Target, N-acetylglutamate synthase from Bacillaceae: MNYNGRTFVSVQNTDNGEVSSKTFFQYKQEGNIISAAYGGGEIIQGTLIGIVNEDGSLEFRYNHVNNKNEIRGGKCHSKPEILQDGRIRLYENWQWQDDEGTEGHSIIEEVKE

Starting nanobody, numbered sequentially along the chain: EVQLVESGGGLVQPGRSLTLSCAASGFTQSPDYMGWYRQAPGKQRELVAAIFYGSGHVADSVKGRFTISRDNAKNSIYLQMNSLRPEDTALYYCAALSADEGAARYWGQGTQVTVSS

Modelled complex:
């Protein structure tokens, strides 16, 4: 699974998340190292870094500044699905870095060409 | 109608510079994401540089040589290409993405850059 140069948009998130349908992700990959920049909606600027597992799944840490000037961060596990048109869909299970370990889930999809 | 119009391509010698321009029109609001892609003969289209939400991205293969910039008032982006090499020869495409125009990326027609002695 190669994520390098792919652009994703959020299509679904739980209400306790800050990523929305206005949030775009620009992924970069070198070897098994994944990184991305993201922004849009409530998010002014975000970044993530992590690894690609052999089954194509992702494990990463993310951080962003939201529109209330707050720093948010956490961890995420993403599972890929290849859509019929060849686009990647990522099923994301994320957890805030807070004392409660607040969790949520989202779906992001590669933007259409 | 949404349009992206690239300009500034041409034939240049190795080591020289070019500036590509892309003007966007027909969007309801300024695009949230604009970028440059390139496709060399026999290769897949690849991201060269993009700018969105206060962030700029440049592919590792051109880092330190290419710079992307944006003029929001003109709905335009620019690619400054310095220290050009033969391997930079490609058809360069402008791309844009807007949440208000759906989640699909829009493409220009491309401008050819040829780096040769």
């Amino acid at each position: 699974m190669n994520y390098n140069g792919r652009t994703f948009v959020s299509v679904q998130n739980t209400d306790n998340g800050e990523v929305s349908s206005k949030t775009f992700f620009q992924y970069k990959q070198e070897g098994n190292i994944i990184s991305a920049a993201y922004g849009g909606g409530e998010i002014i600027q975000g970044t993530l870094i992590g690894i690609v597992n052999e089954d194509g799944s992702l494990e990463f840490r993310y951080n962003h500044v939201n529109n209330k000037n707050e720093i948010r961060g956490g961890k995420c596990h993403s599972k890929p699905e290849i859509l019929q048109d060849g686009r990647i869909r990522l099923y994301e299970n994320w957890q805030w870095q807070d004392d409660e370990g607040t969790e949520g889930h989202s779906i992001i999809e590669e933007v259409k060409e | 109608e949404v349009q992206l119009v690239e300009s500034g391509g041409g034939l240049v010698q190795p080591g020289r510079s070019l500036t590509l321009s892309c003007a966007a029109s027909g969007f309801t609001q300024s695009p949230d994401y604009m970028g440059w892609y390139r496709q060399a003969p026999g290769k897949q289209r690849e991201l060269v540089a993009a700018i969105f939400y206060g962030s700029g991205h440049v592919a590792d293969s051109v880092k330190g040589r290419f710079t992307i910039s944006r003029d929001n008032a003109k709905n335009s982006i620019y690619l400054q290409m310095n220290s050009l090499r033969p391997e930079d020869t490609a058809l360069y495409y402008c791309a844009a993405l807007s949440a208000d125009e759906g989640a699909a990326r829009y493409w220009g027609q491309g401008t050819q850059v040829t780096v040769s002695s």

All structures and binding changes were computed predictions, not measurements.

## Mutant 1

Status of Y53L, H57N and A99L: predicted affinity diminished versus the incumbent, here the starting design. In the binder's CDR2, Y53 had rested on target G39 and G40, and H57 on target Q26, while A99 in CDR3 had met target K22. The mutant could not be placed reliably on the target, and no single substitution could be blamed. None was kept.

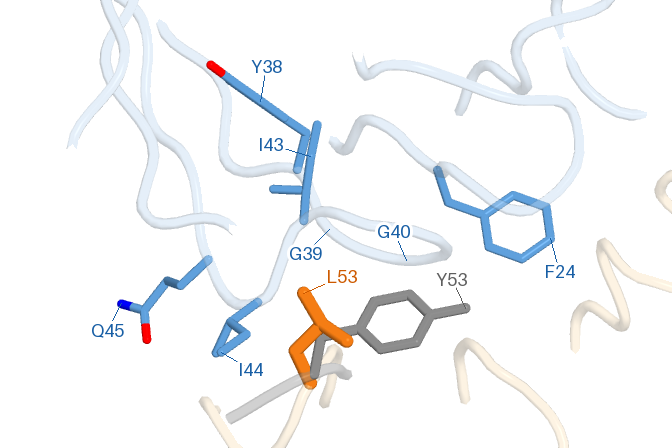
Y53L overlaid on the incumbent's pose near target G39 and G40, with the old side chain gray, the new one orange and target residues blue. In every panel, a dashed line is a polar contact in that particular model; only those that persist from model to model count as bonds in the text.

## Mutant 2

Entry note: the G54T, S98Y and R105Q variant was predicted to bind less tightly than the incumbent, and was dropped. Binder G54 in CDR2 had only grazed target Q45, and S98 in CDR3 had grazed target F24. R105, also in CDR3, had shared a backbone hydrogen bond with target K112. With the new binding geometry uncertain, the fate of those contacts was unknown.

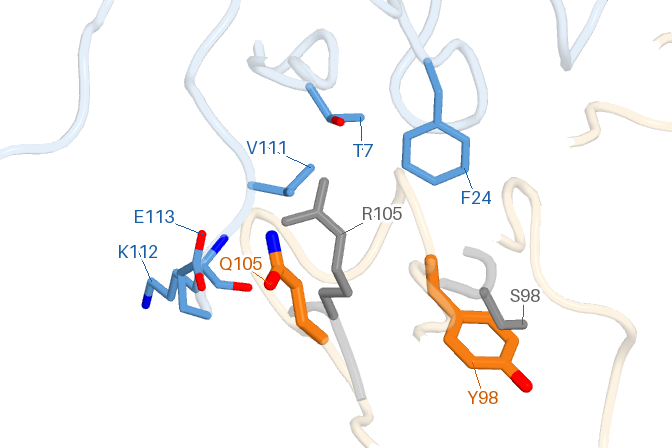
R105Q and S98Y on the incumbent's pose, with target F24, V111, K112 and E113.

## Mutant 3

Y53M, S55R and A104L rendered the binder less potent at binding than the incumbent, according to the prediction. The ring over target G39 and G40 was removed, and larger side chains replaced binder S55 (CDR2) and A104 (CDR3), which had brushed target Q45 and K112, respectively. Lost packing or crowding could have contributed, but no dependable complex emerged. The starting design stayed.

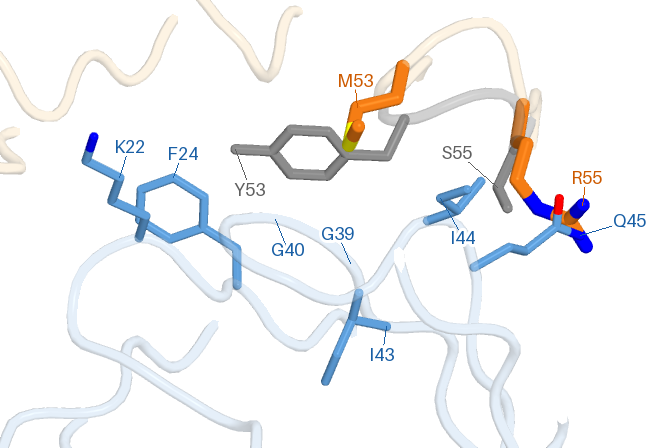
Y53M and S55R on the incumbent's pose, with target G39, G40 and Q45.

## Mutant 4

Status of F52Y, L97D and R105N: computed affinity fell below the incumbent's, and the set was discarded without a settled pose. Binder F52 in CDR2 had packed against target Q26, A37 and Y38, and L97 in CDR3 against target F24 and V111. A charged aspartate on that hydrophobic patch was a plausible liability, although it was not tested alone.

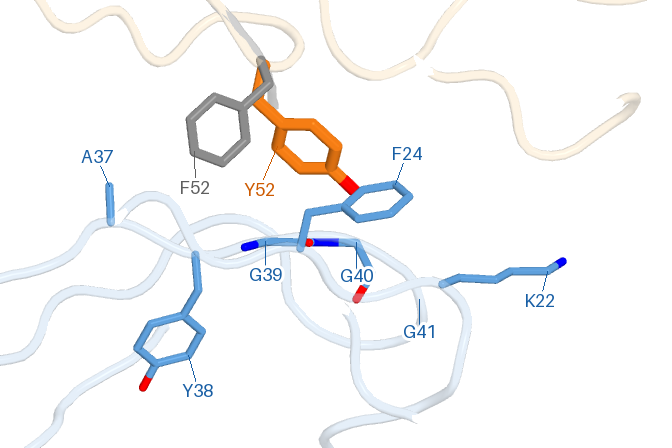
F52Y on the incumbent's pose, with target F24, A37, Y38 and G39.

## Mutant 5

Entry note: the Y53H variant was modelled as binding less tightly than the incumbent, which was retained. Glycines have no side chain, so target G39 and G40 offered a stretch of bare backbone for the binder's tyrosine to lie on. Histidine gave no reliable placement, suggesting that its smaller, more polar ring was a poor replacement in this sequence background.

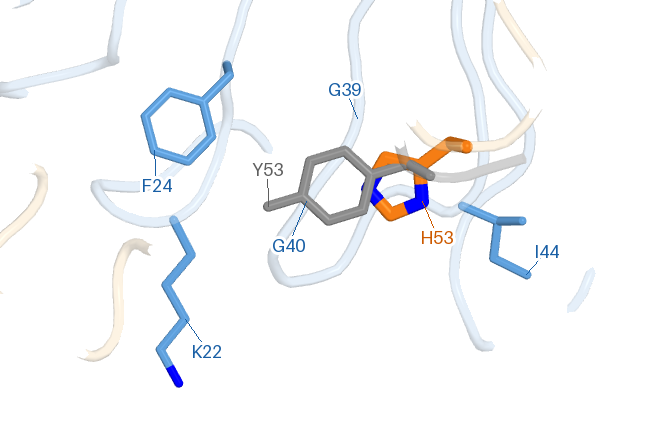
Y53H beside target G39, G40 and I44.

## Mutant 6

Y33S left predicted binding about as potent as the incumbent's, and was not adopted. Binder Y33 in CDR1 had leaned on target T7 and hydrogen-bonded to target Q26, whereas serine held no consistent contact. Binder L47 also lost target Q26, and binder V58 and D60 lost their bonds to target K28. Binder L97 gained packing against target T7, but the contacts did not explain why the losses cost so little.

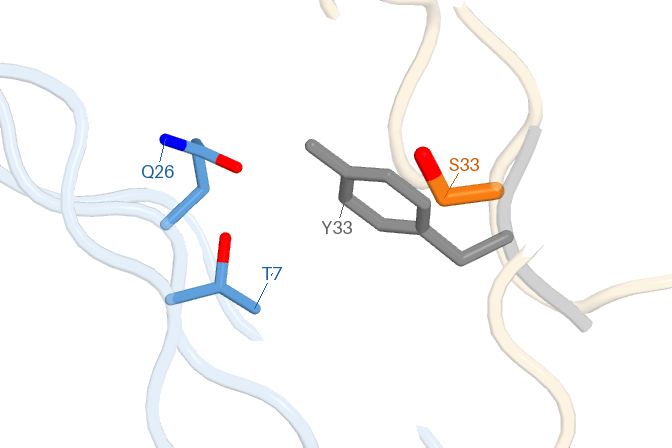
Y33S with target T7 and Q26.

## Mutant 7

Status of Y53M: predicted affinity declined relative to the incumbent, so tyrosine stayed. This isolated one substitution from mutant 3 and showed that it was unfavorable by itself. Flexible methionine may have covered target G39 and G40 less well than the flat ring, though the modelled complex was too uncertain to confirm it.

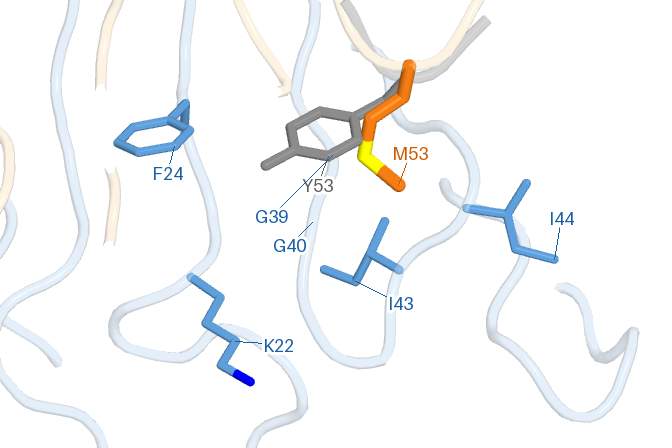
Y53M on the incumbent's pose near target G39, G40, I43 and I44.

## Mutant 8

Entry note: the D32Q, F52Y and A103I variant was expected to bind more weakly than the incumbent, and was set aside. Binder D32 in CDR1 had sat against target F24, and A103 in CDR3 had lightly touched target V9, V111 and K112. The mutant removed a charge, added a hydroxyl beside target A37 and Y38, and enlarged an alanine. Its pose was unresolved and the effects inseparable.

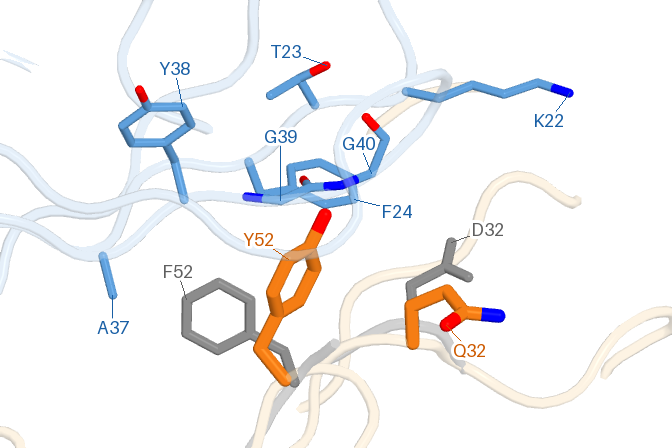
F52Y and D32Q on the incumbent's pose, with target K22, F24, A37 and Y38.

## Mutant 9

R105S made the nanobody a less potent binder than the incumbent in the prediction, and arginine was kept. Binder R105 had bonded to target K112 through backbone atoms, which serine also has, yet the mutant found no convincing pose. The arginine side chain presumably mattered too, perhaps by positioning that backbone or attracting the target's acidic E113.

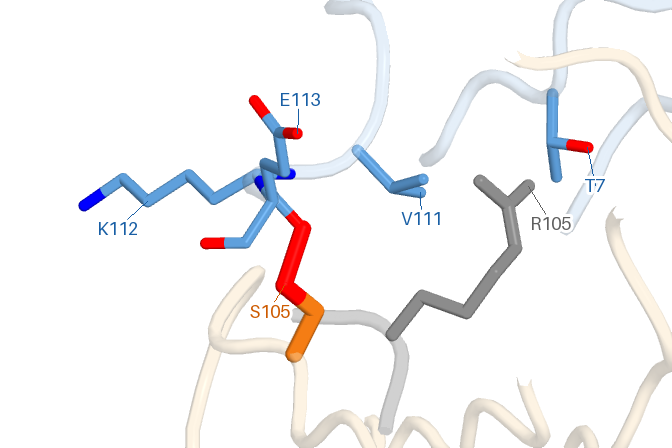
R105S with target V111, K112 and E113.

## Mutant 10

Status of S98Y: predicted affinity improved greatly over the incumbent. Binder S98 had only skimmed target F24, and tyrosine made no lasting target contact either. The gains lay elsewhere: binder Y33 packed against target F24, binder G54 formed a backbone hydrogen bond with target I44, and binder D100 formed a salt bridge with target K22.

The effect therefore seemed indirect, possibly through the shape of CDR3. The same substitution had been part of mutant 2, where its companions apparently outweighed it. The S98Y mutant became the incumbent.

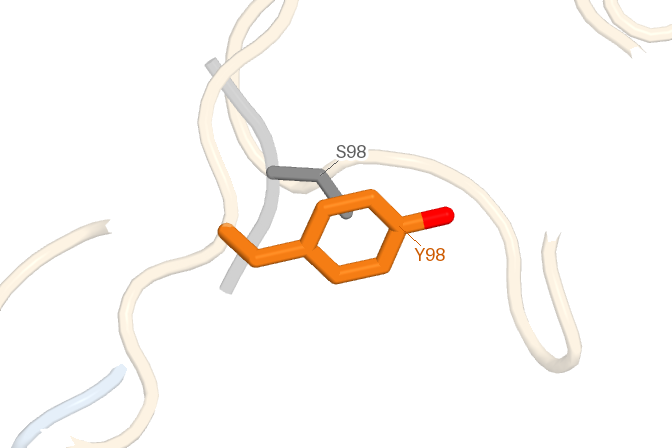
S98Y, with no target residue near enough to be drawn.

## Mutant 11

Entry note: the A104I variant was predicted to bind far less tightly than the new incumbent, and was rejected. Binder A104 had no persistent target contact, so lost contacts could not account for the drop. The bulky, branched isoleucine may have disturbed CDR3, but there was no trustworthy pose in which to check.

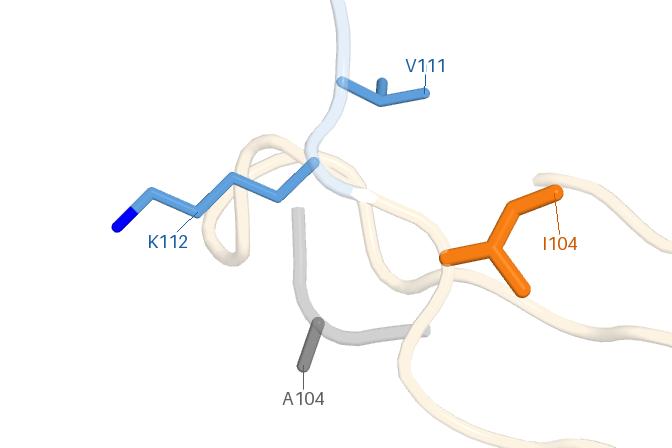
A104I on the incumbent's pose near target V111 and K112.

## Mutant 12

Y53H, now alongside Y98, rendered computed binding far less potent than the incumbent's. Binder Y53 had still covered target G39 and G40, and histidine again left the complex poorly defined. The benefit of S98Y did not protect against this exchange, and the incumbent stood.

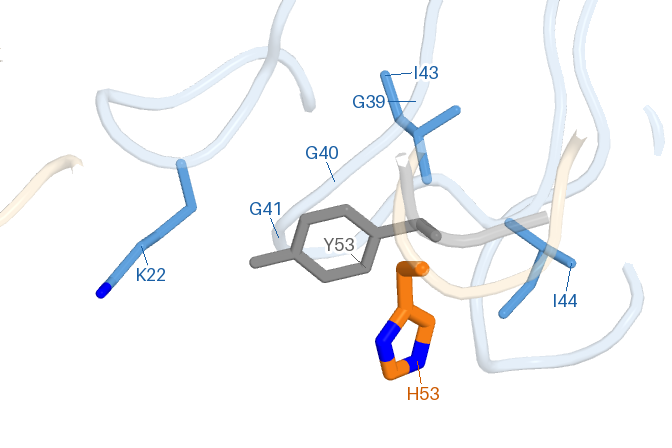
Y53H with target G39, G40, G41, I43 and I44.

## Mutant 13

Status of R105L: predicted affinity dropped sharply versus the incumbent, which remained in place. Binder R105 had only marginal contact with target V111, K112 and E113 in this background, yet leucine yielded no secure placement. As with serine, the result suggested that the arginine's charge or reach mattered more than its contacts showed.

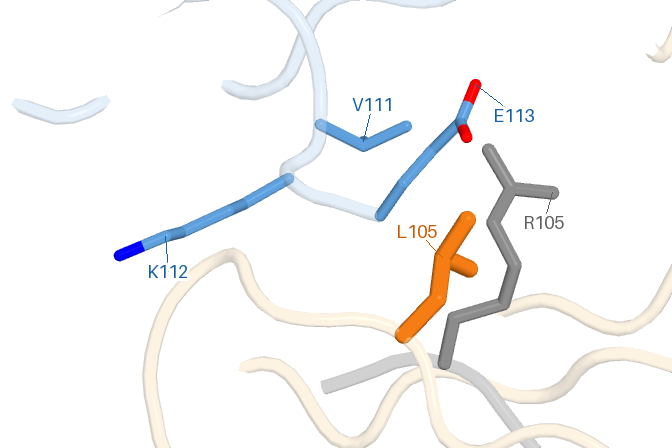
R105L beside target V111, K112 and E113.

## Mutant 14

Entry note: the Q29S, Y53H and G56I variant was predicted to bind more tightly than the incumbent. Binder H53 kept the packing against target G39 and G40 and extended it to I44. In CDR1, Q29 had grazed target K22, while S29 made no regular contact. In CDR2, I56 touched target A37 as faintly as glycine had. Binder A103 lost its packing against target V111.

Because Y53H alone had twice been unfavorable, Q29S, G56I or both apparently accommodated or offset it. Replacing a glycine might have stiffened CDR2, but no mutant isolated that effect. All three substitutions were carried forward.

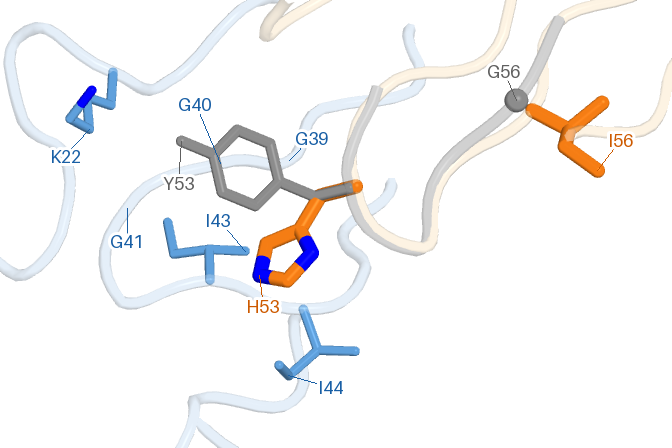
Y53H and G56I with target G39, G40, I43 and I44.

## Mutant 15

S55D, H57N and A99L left modelled binding far less potent than the incumbent's, and were dropped. Binder S55 had hydrogen-bonded to the backbone of target Y38 and G46. Binder H57 had packed against target Q26 and K28, and A99 against target K22 and F24. Aspartate could not donate a hydrogen bond as serine's hydroxyl could, which offered one explanation. However, the pose was uncertain, and H57N and A99L had also shared in the decline of mutant 1.

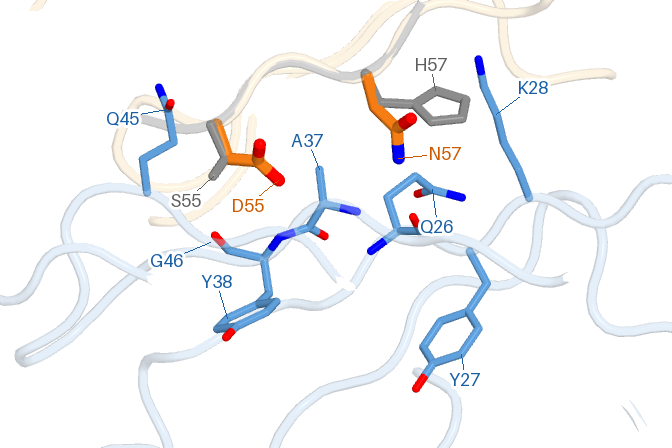
S55D and H57N on the incumbent's pose, with target Q26, K28, Y38 and G46.

## Mutant 16

Status of H53S, V58Y and Y98S: computed affinity rose above the incumbent's. Binder S53 still touched target G39 and now hydrogen-bonded to the backbone of target I43 and I44, trading ring packing for polar contacts. In CDR2, Y58 kept the backbone hydrogen bond that valine had made to target K28. Binder position 98 returned to serine, still without a stable target contact.

Elsewhere, binder D32 gained packing against target K22, and A104 against target K112. Binder A103 lost target F24 but gained a backbone hydrogen bond with target K112. The small hydroxyl at 53 plausibly suited the target's exposed backbone, although the credit belonged to the set. This mutant became the incumbent.

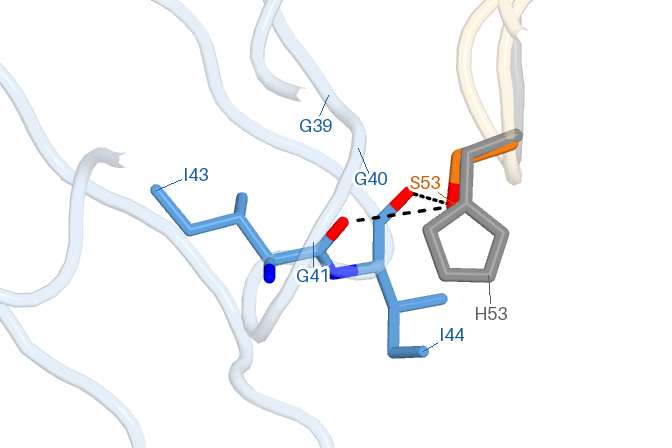
H53S with target G39, G40, I43 and I44.

## Mutant 17

Entry note: the R105D variant was expected to bind much more weakly than the incumbent, and was not kept. Besides its backbone bond to target K112, binder R105 had by now packed against target E113 and formed a salt bridge with it. Aspartate probably turned that attraction into repulsion, though no reliable pose showed this. The declines with neutral serine and leucine suggested that merely losing the positive side chain was costly.

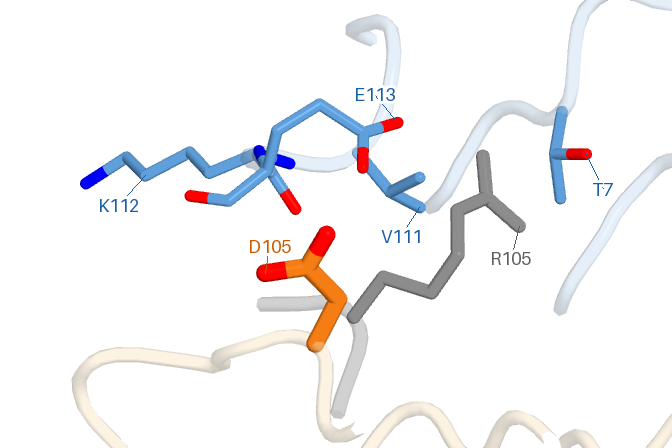
R105D on the incumbent's pose near target K112 and E113.

## Mutant 18

S53P, G54I and Y58A rendered predicted binding far less potent than the incumbent's, and were discarded. Proline removed the hydroxyl that had bonded to target I43 and I44. Isoleucine may have hindered the backbone shape that let binder G54 bond to target I44 and Q45. Alanine at 58 could in principle have kept the backbone bond to target K28. The complex was ill defined, and the individual costs remained unknown.

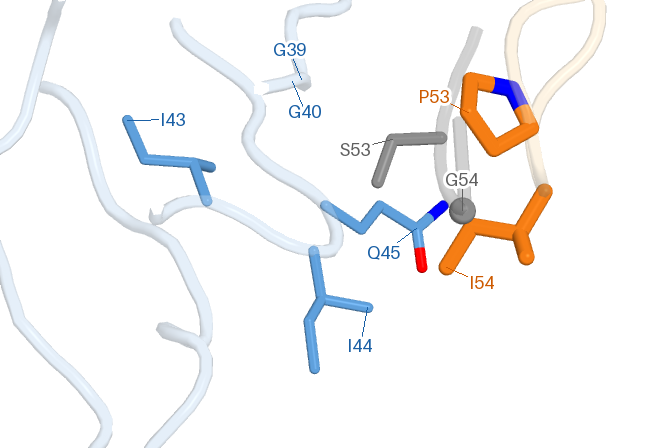
G54I and S53P with target G39, I43, I44 and Q45.

## Mutant 19

Status of F52Y, H57W and L97W: predicted affinity diminished greatly versus the incumbent. Local contacts largely survived. Binder Y52 still packed against target F24, Q26, A37 and Y38, losing G39 but adding a hydrogen bond to the A37 backbone. Binder W57 retained target Q26 and K28, and W97 added target V9 to F24 and V111.

However, binder A103 lost target V9, both A103 and A104 lost target K112, and binder D60 came close to the like-charged target E30. The larger rings may have shifted the binder and pried CDR3 from the end of the target chain. The incumbent was kept.

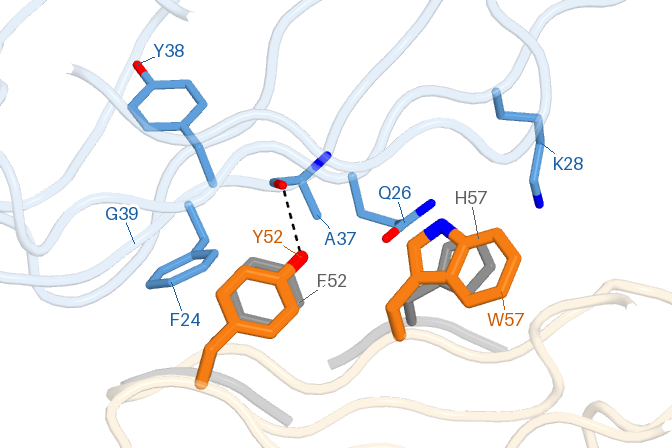
F52Y and H57W with target F24, Q26, K28, A37 and Y38.

## The resulting design

The best design overall was mutant 16: EVQLVESGGGLVQPGRSLTLSCAASGFTSSPDYMGWYRQAPGKQRELVAAIFSGSIHYADSVKGRFTISRDNAKNSIYLQMNSLRPEDTALYYCAALSADEGAARYWGQGTQVTVSS

It differed from the start by Q29S, Y53S, G56I and V58Y, and was predicted to bind far more tightly, with a confidently modelled interface.

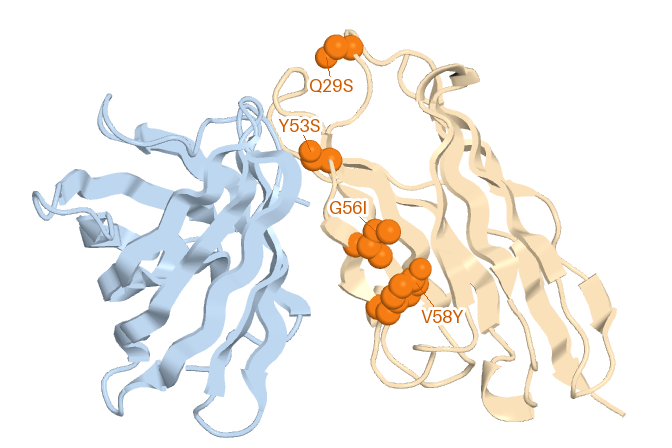
The whole final complex, with the target pale blue, the binder pale orange and side chains that differ from the start as orange spheres.

## What the predictions favored

The predictions favored aromatic and hydrophobic packing across the target's strands. Binder F52 covered target F24, Q26 and A37 through G39, L97 met target F24 and V111, and H57 lay against target Q26 and K28. Binder Y33 joined this patch, though serine had been tolerated there in the starting design. Beside it, the small binder residues S53, G54 and S55 supplied hydrogen bonds around target Y38 and I43 through Q45, mostly to backbone. The preference at binder position 53 depended on the surrounding sequence.

Complementary charges completed the modelled interface: binder D32 and D100 paired with target K22, framework D60 with target K28, and R105 with target E113. Alanines at binder 103 and 104 sat against target K112.

The predictions disfavored every tested replacement of binder R105, added bulk at 104, and methionine at 53. They also disfavored combinations that enlarged binder 52, 57 and 97 together, put a charge at 97, or replaced G54 or S55, although those substitutions were never isolated.